# Mutations in a nanobody against the molybdopterin synthase sulfur carrier subunit

Target, from the Bacteroidota/Chlorobiota group: MATIQIPTPLRKYTNQQSKIEVQENNVEKAIQQLVSEYPEIKENLLDENGNIRSYINVFVGDNNIKSLDKEQTVIKEHDLVNIVPAIAGGSHYYQPCIEC

Starting nanobody: QVQLQESGGGLVQPGGSLRLSCAASGTSVYNKPLGWYRQAPGKERELVASILFHDITMYAESVEGRFTISRDNVKNTLYLQMNSLKPEDTAMYYCRDLDSGSWGQGTQVTVSS

Modelled complex:
């Protein structure tokens, strides 16, 4: 199983869980599984066409999927998929305090 | 056309407070993904705070606990309340519509004794 890490402000939609296990083999399907299980998170992750919103960044390990196969990026067992909203236009990003 | 106008910047002493405003026209601030960014001299533009759908807020670690993002749907305005200001907060501050990518023109905040 791979793991989706939920950003702190969205954890209220995942029963306070910081990590959700998924069995899908790419980013698109993994996010669709997440949204299916936790429908309230959908509006903040996906637009009305089902595409990942442009200000949402998704990483597989340390790599932004924009530098890989985007939504079709393969995920393997034990991969960490990190969802990071609203990163500035550079390569820098900030994570809220995950454990606070 | 979406237009964003920042105001409320200025010169303030360390430990002081300012409230920035971003007046929107051509769109509503209601339940929209909006953010505040800043750019210090010689640095890249960085996210300071964002407010997403259902008023989900996020903050840069450097401002957590000191800054508060909010919106007033009646005045159609996004706010950034900045408390306990430090010289490191000196920057041009911009509001942004995160969906469209549109930027405001910026307001200068200078924190100096």
């Amino acid at each position: 199983m791979a793991t989706i890490q939920i950003p702190t402000p969205l954890r209220k939609y995942t029963n306070q869980q910081s990590k959700i296990e998924v069995q899908e083999n790419n980013v698109e399907k993994a996010i669709q599984q997440l949204v299916s299980e936790y429908p309230e998170i959908k509006e903040n992750l996906l637009d009305e066409n089902g595409n990942i919103r442009s200000y949402i960044n998704v990483f597989v390990g340390d790599n932004n999927i924009k530098s890989l196969d985007k939504e079709q990026t393969v995920i393997k067992e034990h991969d960490l998929v990190n969802i990071v909203p609203a990163i500035a236009g550079g390569s820098h990003y900030y994570q809220p305090c995950i454990e606070c | 056309q979406v237009q964003l106008q920042e105001s409320g910047g200025g010169l303030v002493q360390p430990g002081g407070s300012l409230r920035l405003s971003c007046a929107a026209s051509g769109t509503s601030v209601y339940n929209k993904p909006l953010g505040w960014y800043r750019q210090a001299p010689g640095k890249e533009r960085e996210l300071v705070a964002s407010i997403l759908f259902h008023d989900i807020t996020m903050y840069a670690e450097s401002v957590e606990g000191r800054f508060t993002i909010s919106r007033d749907n009646v005045k159609n305005t996004l706010y950034l309340q900045m408390n306990s200001l430090k010289p490191e907060d000196t920057a041009m501050y911009y509001c942004r519509d995160l969906d469209s990518g549109s930027w405001g023109q910026g307001t200068q905040v200078t924190v100096s004794s």

The site included a largely nonpolar helical patch (Pro9, Leu10, Lys12, Tyr13), a polar cluster (Glu43, Asn44, Arg53), Tyr55 in a loop, and the stretch from Pro85 to Ala88. The binder engaged it mainly through CDR2. Numbering is sequential along each chain.

All structures and outcomes came from computation, not measurement. Each mutant was built on and compared with the reference, the best design up to that point.

## Pro33Asp, Ser50Asp and Phe53His

Binder Pro33 (CDR1) rested on target Tyr55. In CDR2, Ser50 grazed target Ala86, while Phe53 lay against the polar cluster with a backbone hydrogen bond to Asn44. For this binder, the mutations were predicted to hinder binding severely. No reliable pose emerged, but two partly buried carboxylates may have been costly.

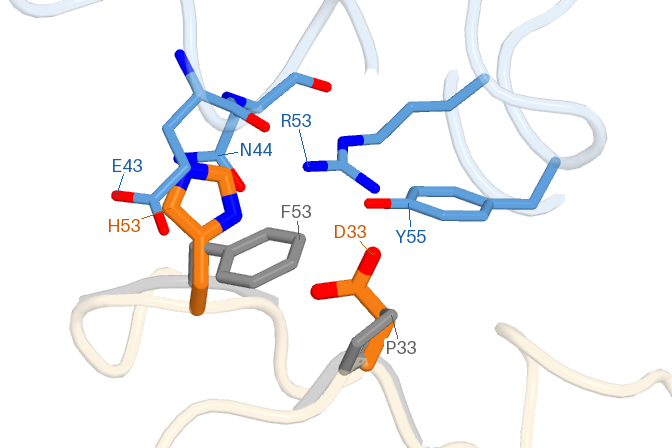
Phe53His and Pro33Asp laid onto the reference pose near target Glu43, Asn44, Arg53 and Tyr55, with old side chains gray, new ones orange and target residues blue. Each close-up shows one of several predicted models, with close polar atoms joined by dashes; a bond that most other predictions lack is treated as absent in the text.

## Phe53Trp, Ile56His and Asp99Tyr

Binder Phe53 met the polar cluster, Ile56 (CDR2) covered the helical patch, and Asp99 (CDR3) formed a salt bridge with target Arg53. With these replaced, the modelled binder plausibly bound far worse. It could not be placed confidently. Losing the charge pair and putting a polar ring on the helical patch could both have contributed.

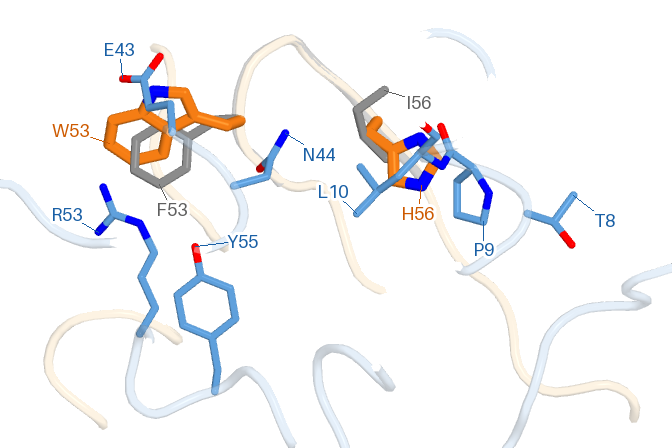
Phe53Trp and Ile56His laid onto the reference pose near target Pro9, Leu10, Asn44 and Arg53.

## Ile56Val, Met58Val and Tyr59Arg

In CDR2, Ile56 covered the helical patch, Met58 touched target Pro9 and Pro85, and Tyr59 had no lasting partner. With the mutations in place, the binder was predicted to outbind the reference, and all three were kept. Val56 retained target Pro9, Leu10 and Tyr13, Val58 retained both prolines, and Arg59 brushed target Glu99. Compact nonpolar side chains may have fitted this surface better, though no mutation was tested alone.

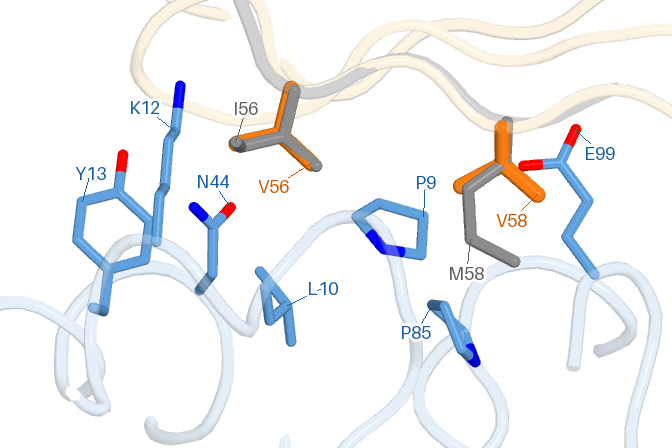
Ile56Val and Met58Val with target Pro9, Leu10, Tyr13 and Pro85.

## Leu52Tyr and Asp99Tyr

Binder Leu52 (CDR2) leaned on target Tyr55, and Asp99 paired with target Arg53. In the prediction, this mutant looked like a large step backward. It had no dependable pose. Tyrosine could not supply the salt bridge at 99 and may have been too bulky at 52.

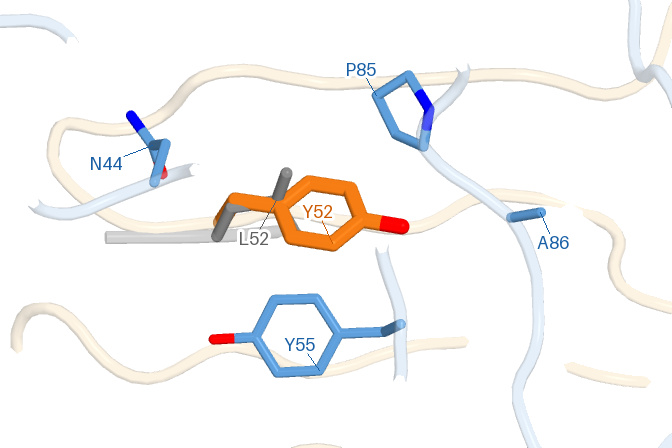
Leu52Tyr with target Asn44, Tyr55, Pro85 and Ala86.

## Ser50Asn and Asp99Glu

Binder Ser50 just reached target Ala86, while Asp99 held the salt bridge. Introduced together, the mutations were a predicted improvement for binding and were carried forward. The pose shifted: Asn50 hydrogen-bonded to the backbone of target Pro85, Glu99 kept the bridge, and framework Tyr37 met target Ile87. The longer acid may have reached target Arg53 more comfortably, but its effect was not isolated.

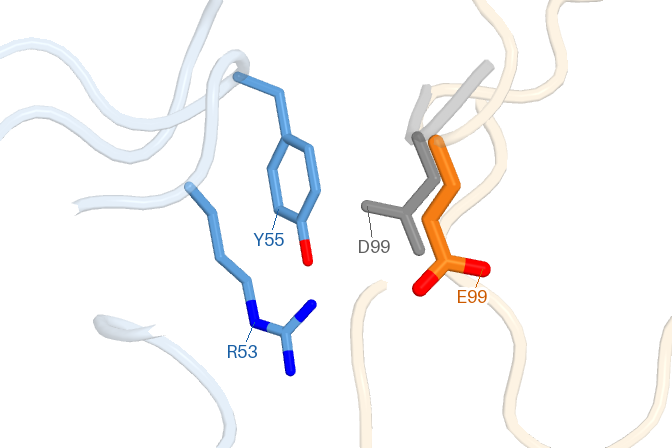
Asp99Glu with target Arg53 and Tyr55.

## Ser28Thr and Thr57Val

Binder Ser28 (CDR1) made no consistent contact, and Thr57 (CDR2) skimmed target Pro9. For this binder, the pair was computed to help binding, and it joined the reference. Neither position changed partners, although binder Arg96 now touched target Ile87. The local contacts did not explain the gain.

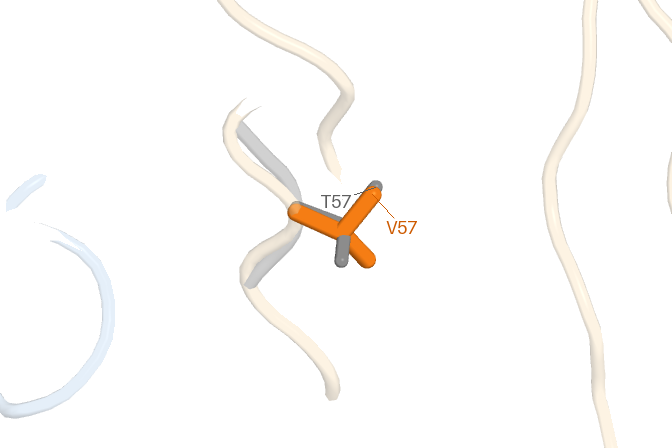
Thr57Val, with no target residue close enough to draw.

## Asn50Ser, Phe53Pro and Arg59Tyr

By now binder Asn50 only grazed target Pro85, Ala86 and Ile87, and Arg59 brushed target Cys97 and Cys100. Phe53 still met the polar cluster. With these mutations, the modelled binder plausibly bound much worse. The pose moved, Pro53 touched target Tyr55 instead, and the contacts with target Ile87 vanished. Binder Asn31 and His54 gained contacts with target Glu43, probably too little to replace the ring and its backbone hydrogen bond.

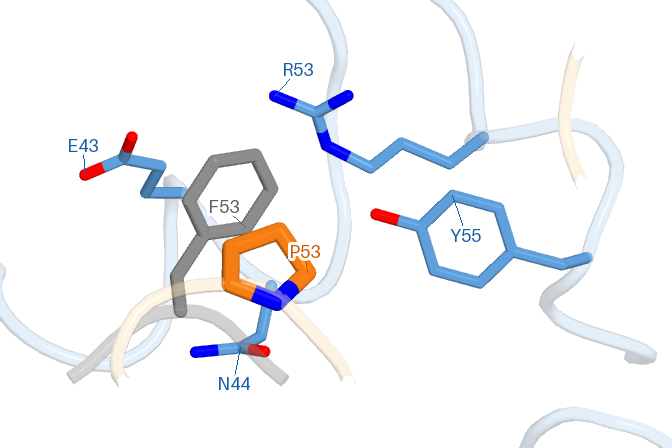
Phe53Pro with target Glu43, Asn44, Arg53 and Tyr55.

## Phe53Arg and Val57Pro

Binder Phe53 lay on the polar cluster, and Val57 skimmed target Pro9. With both replaced, the binder appeared in the prediction to underperform the reference badly. The new arginine kept the backbone hydrogen bond and touched target Glu43, but sat close to the target's own Arg53. Charge repulsion was a likely cost, and proline may also have strained CDR2.

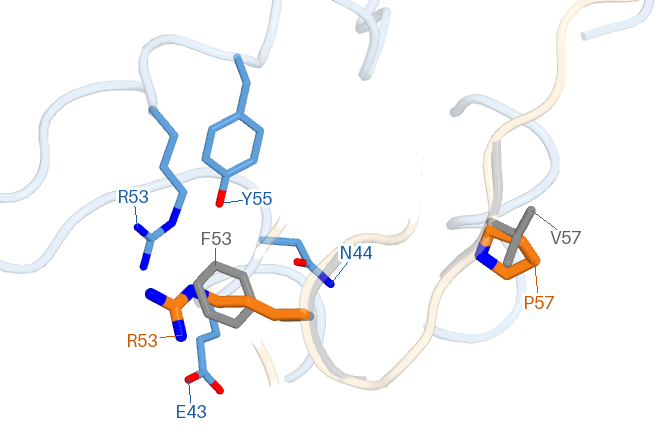
Phe53Arg and Val57Pro with target Glu43, Asn44, Arg53 and Tyr55.

## Asn50Ser

This reversion replaced binder Asn50, which lightly touched target Pro85, Ala86 and Ile87. The mutant looked like an improvement in predicted binding and became the reference. Ser50 only grazed target Ala86, but binder Tyr37 now hydrogen-bonded to that residue's backbone and rested on target Ala88. Tyr37 and Arg96 both left target Ile87. The smaller side chain may have let the framework settle against this stretch, and the result suggested that Asp99Glu had driven the earlier paired gain.

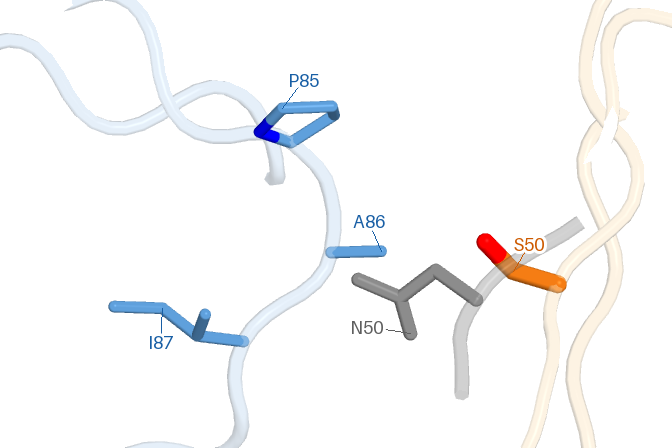
Asn50Ser with target Pro85, Ala86 and Ile87.

## Val56Ser and Leu98Ile

Binder Val56 covered the helical patch, and Leu98 (CDR3) pressed against target Tyr55. Introduced into this binder, the pair was a major setback for predicted binding. No convincing pose was found. Serine probably covered the nonpolar patch poorly, and isoleucine's different branching may have spoiled the fit to Tyr55.

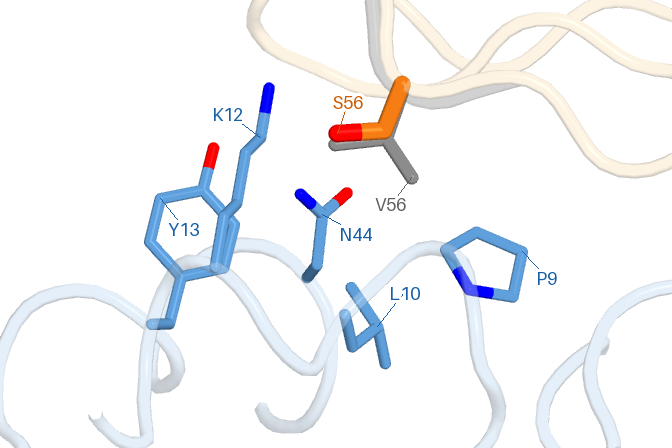
Val56Ser laid onto the reference pose near target Pro9, Leu10 and Tyr13.

## Pro33Trp, Ser50Lys and Val56Gln

Binder Pro33 touched target Tyr55, Ser50 bordered target Ala86, and Val56 sat on the helical patch. For this binder, the mutations were predicted to hinder binding greatly. The pose was uncertain. All three side chains grew, so crowding was plausible, as was a penalty for burying lysine or glutamine.

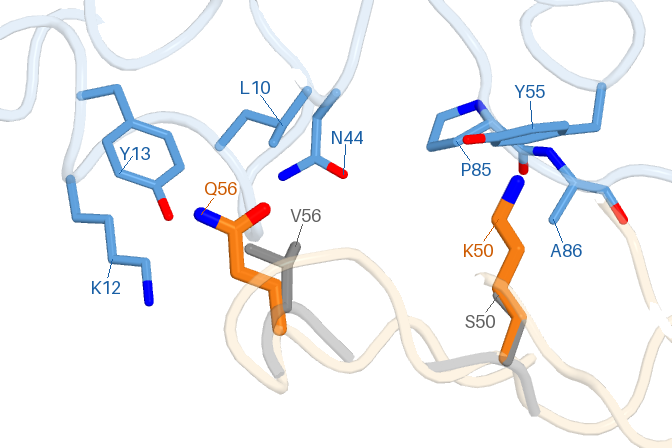
Val56Gln and Ser50Lys laid onto the reference pose near target Leu10, Tyr13, Pro85 and Ala86.

## Pro33Leu and Val57Ile

Binder Pro33 rested on target Tyr55, and Val57 just reached target Pro9. With these mutations in place, the modelled binder plausibly bound far worse. Both positions kept their partners, so the contacts offered no explanation. Proline's rigidity may have helped shape CDR1.

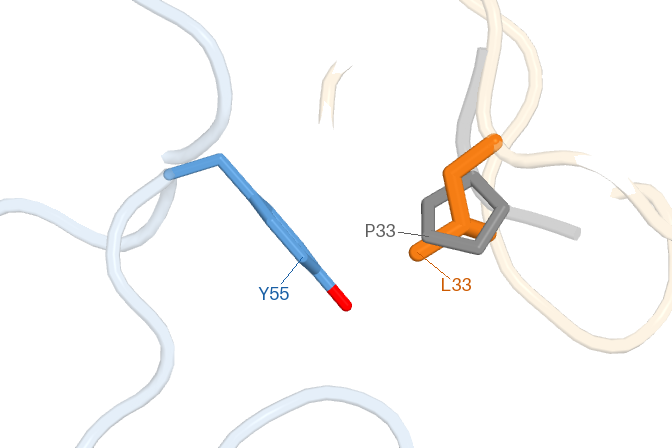
Pro33Leu with target Tyr55.

## Val58Ala

Binder Val58 spanned target Pro9 and Pro85. With alanine in its place, the binder was predicted to fall far short of the reference. Ala58 reached only Pro85, suggesting that this position needed enough nonpolar bulk to cover both prolines.

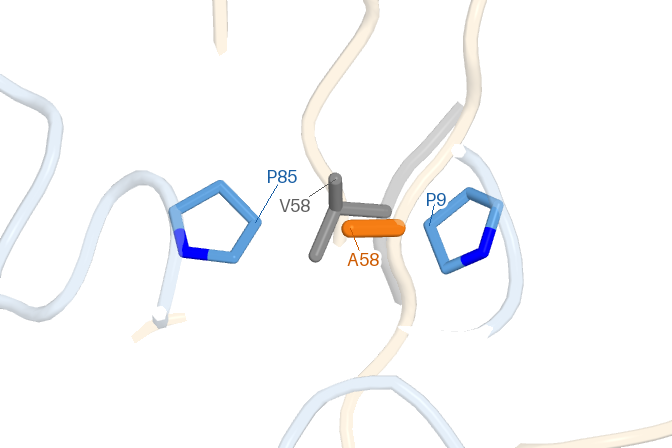
Val58Ala with target Pro9 and Pro85.

## Pro33Ala, Leu52Ile and Phe53Tyr

Binder Pro33 and Leu52 both touched target Tyr55, and Phe53 lay on the polar cluster. As modelled, the mutant looked like a long step backward. Ala33 and Ile52 still met Tyr55, but Tyr53 kept only target Glu43. The hydrogen bonds to target Asn44 and Ala86 were lost, so modest changes in shape may together have unseated the interface.

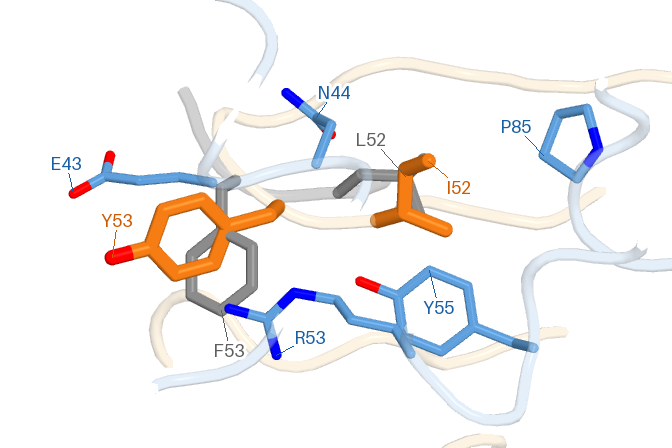
Phe53Tyr and Leu52Ile with target Glu43, Asn44, Arg53 and Tyr55.

## Phe53Arg and Val58Ile

Binder Phe53 met the polar cluster, and Val58 bridged target Pro9 and Pro85. Introduced together, the mutations were a large setback for computed binding. Ile58 kept both prolines, while the arginine again approached target Arg53. Repulsion was therefore the likelier cause, though not an isolated one.

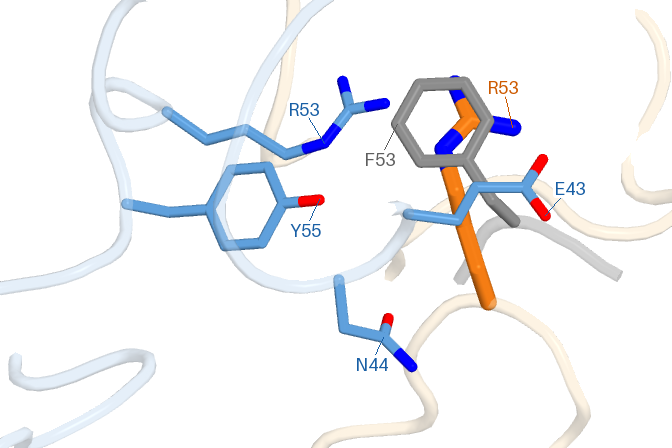
Phe53Arg with target Glu43, Asn44, Arg53 and Tyr55.

## Pro33Ile and Phe53Ser

Binder Pro33 sat on target Tyr55, and Phe53 on the polar cluster. For this binder, the pair was predicted to hinder binding sharply. No trustworthy pose resulted. Serine was probably too small to stand in for the ring, and isoleucine may have disturbed CDR1.

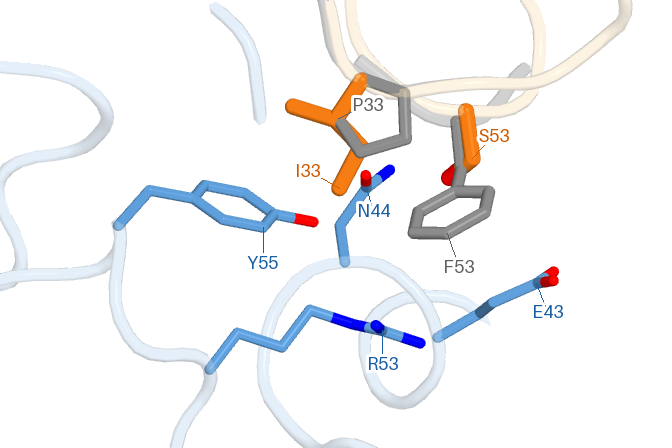
Phe53Ser and Pro33Ile laid onto the reference pose near target Glu43, Asn44, Arg53 and Tyr55.

## The final design and what the target wanted

The best design was the single Asn50Ser mutant: QVQLQESGGGLVQPGGSLRLSCAASGTTVYNKPLGWYRQAPGKERELVASILFHDVVVRAESVEGRFTISRDNVKNTLYLQMNSLKPEDTAMYYCRDLESGSWGQGTQVTVSS

It differed from the start by Ser28Thr, Ile56Val, Thr57Val, Met58Val, Tyr59Arg and Asp99Glu, and was predicted to bind far better, with a confidently modelled interface.

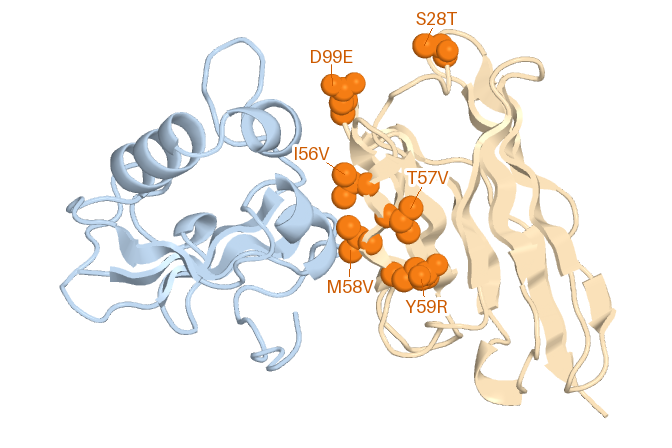
The final complex, with the target pale blue, the binder pale orange and side chains that differ from the start as orange spheres.

The predictions favored compact nonpolar side chains in CDR2: Val56 on target Pro9, Leu10 and Tyr13, and Val58 across target Pro9 and Pro85. They favored keeping binder Pro33, Leu52 and Leu98 around target Tyr55, Phe53 on the polar cluster, and an acid at 99 opposite target Arg53. A small serine at 50 was preferred, accompanied by a hydrogen bond from binder Tyr37 to the backbone of target Ala86. Binder His54 bonded to target Glu43 and Leu47 touched target Ala86, but neither was varied.

The predictions disfavored shrinking binder position 58 to alanine. They also disfavored polar residues at 56, charges at 50, tyrosine at 99, and every replacement tried for Pro33, Leu52 or Phe53, including a positive charge beside target Arg53, although these were seen only in combined mutants.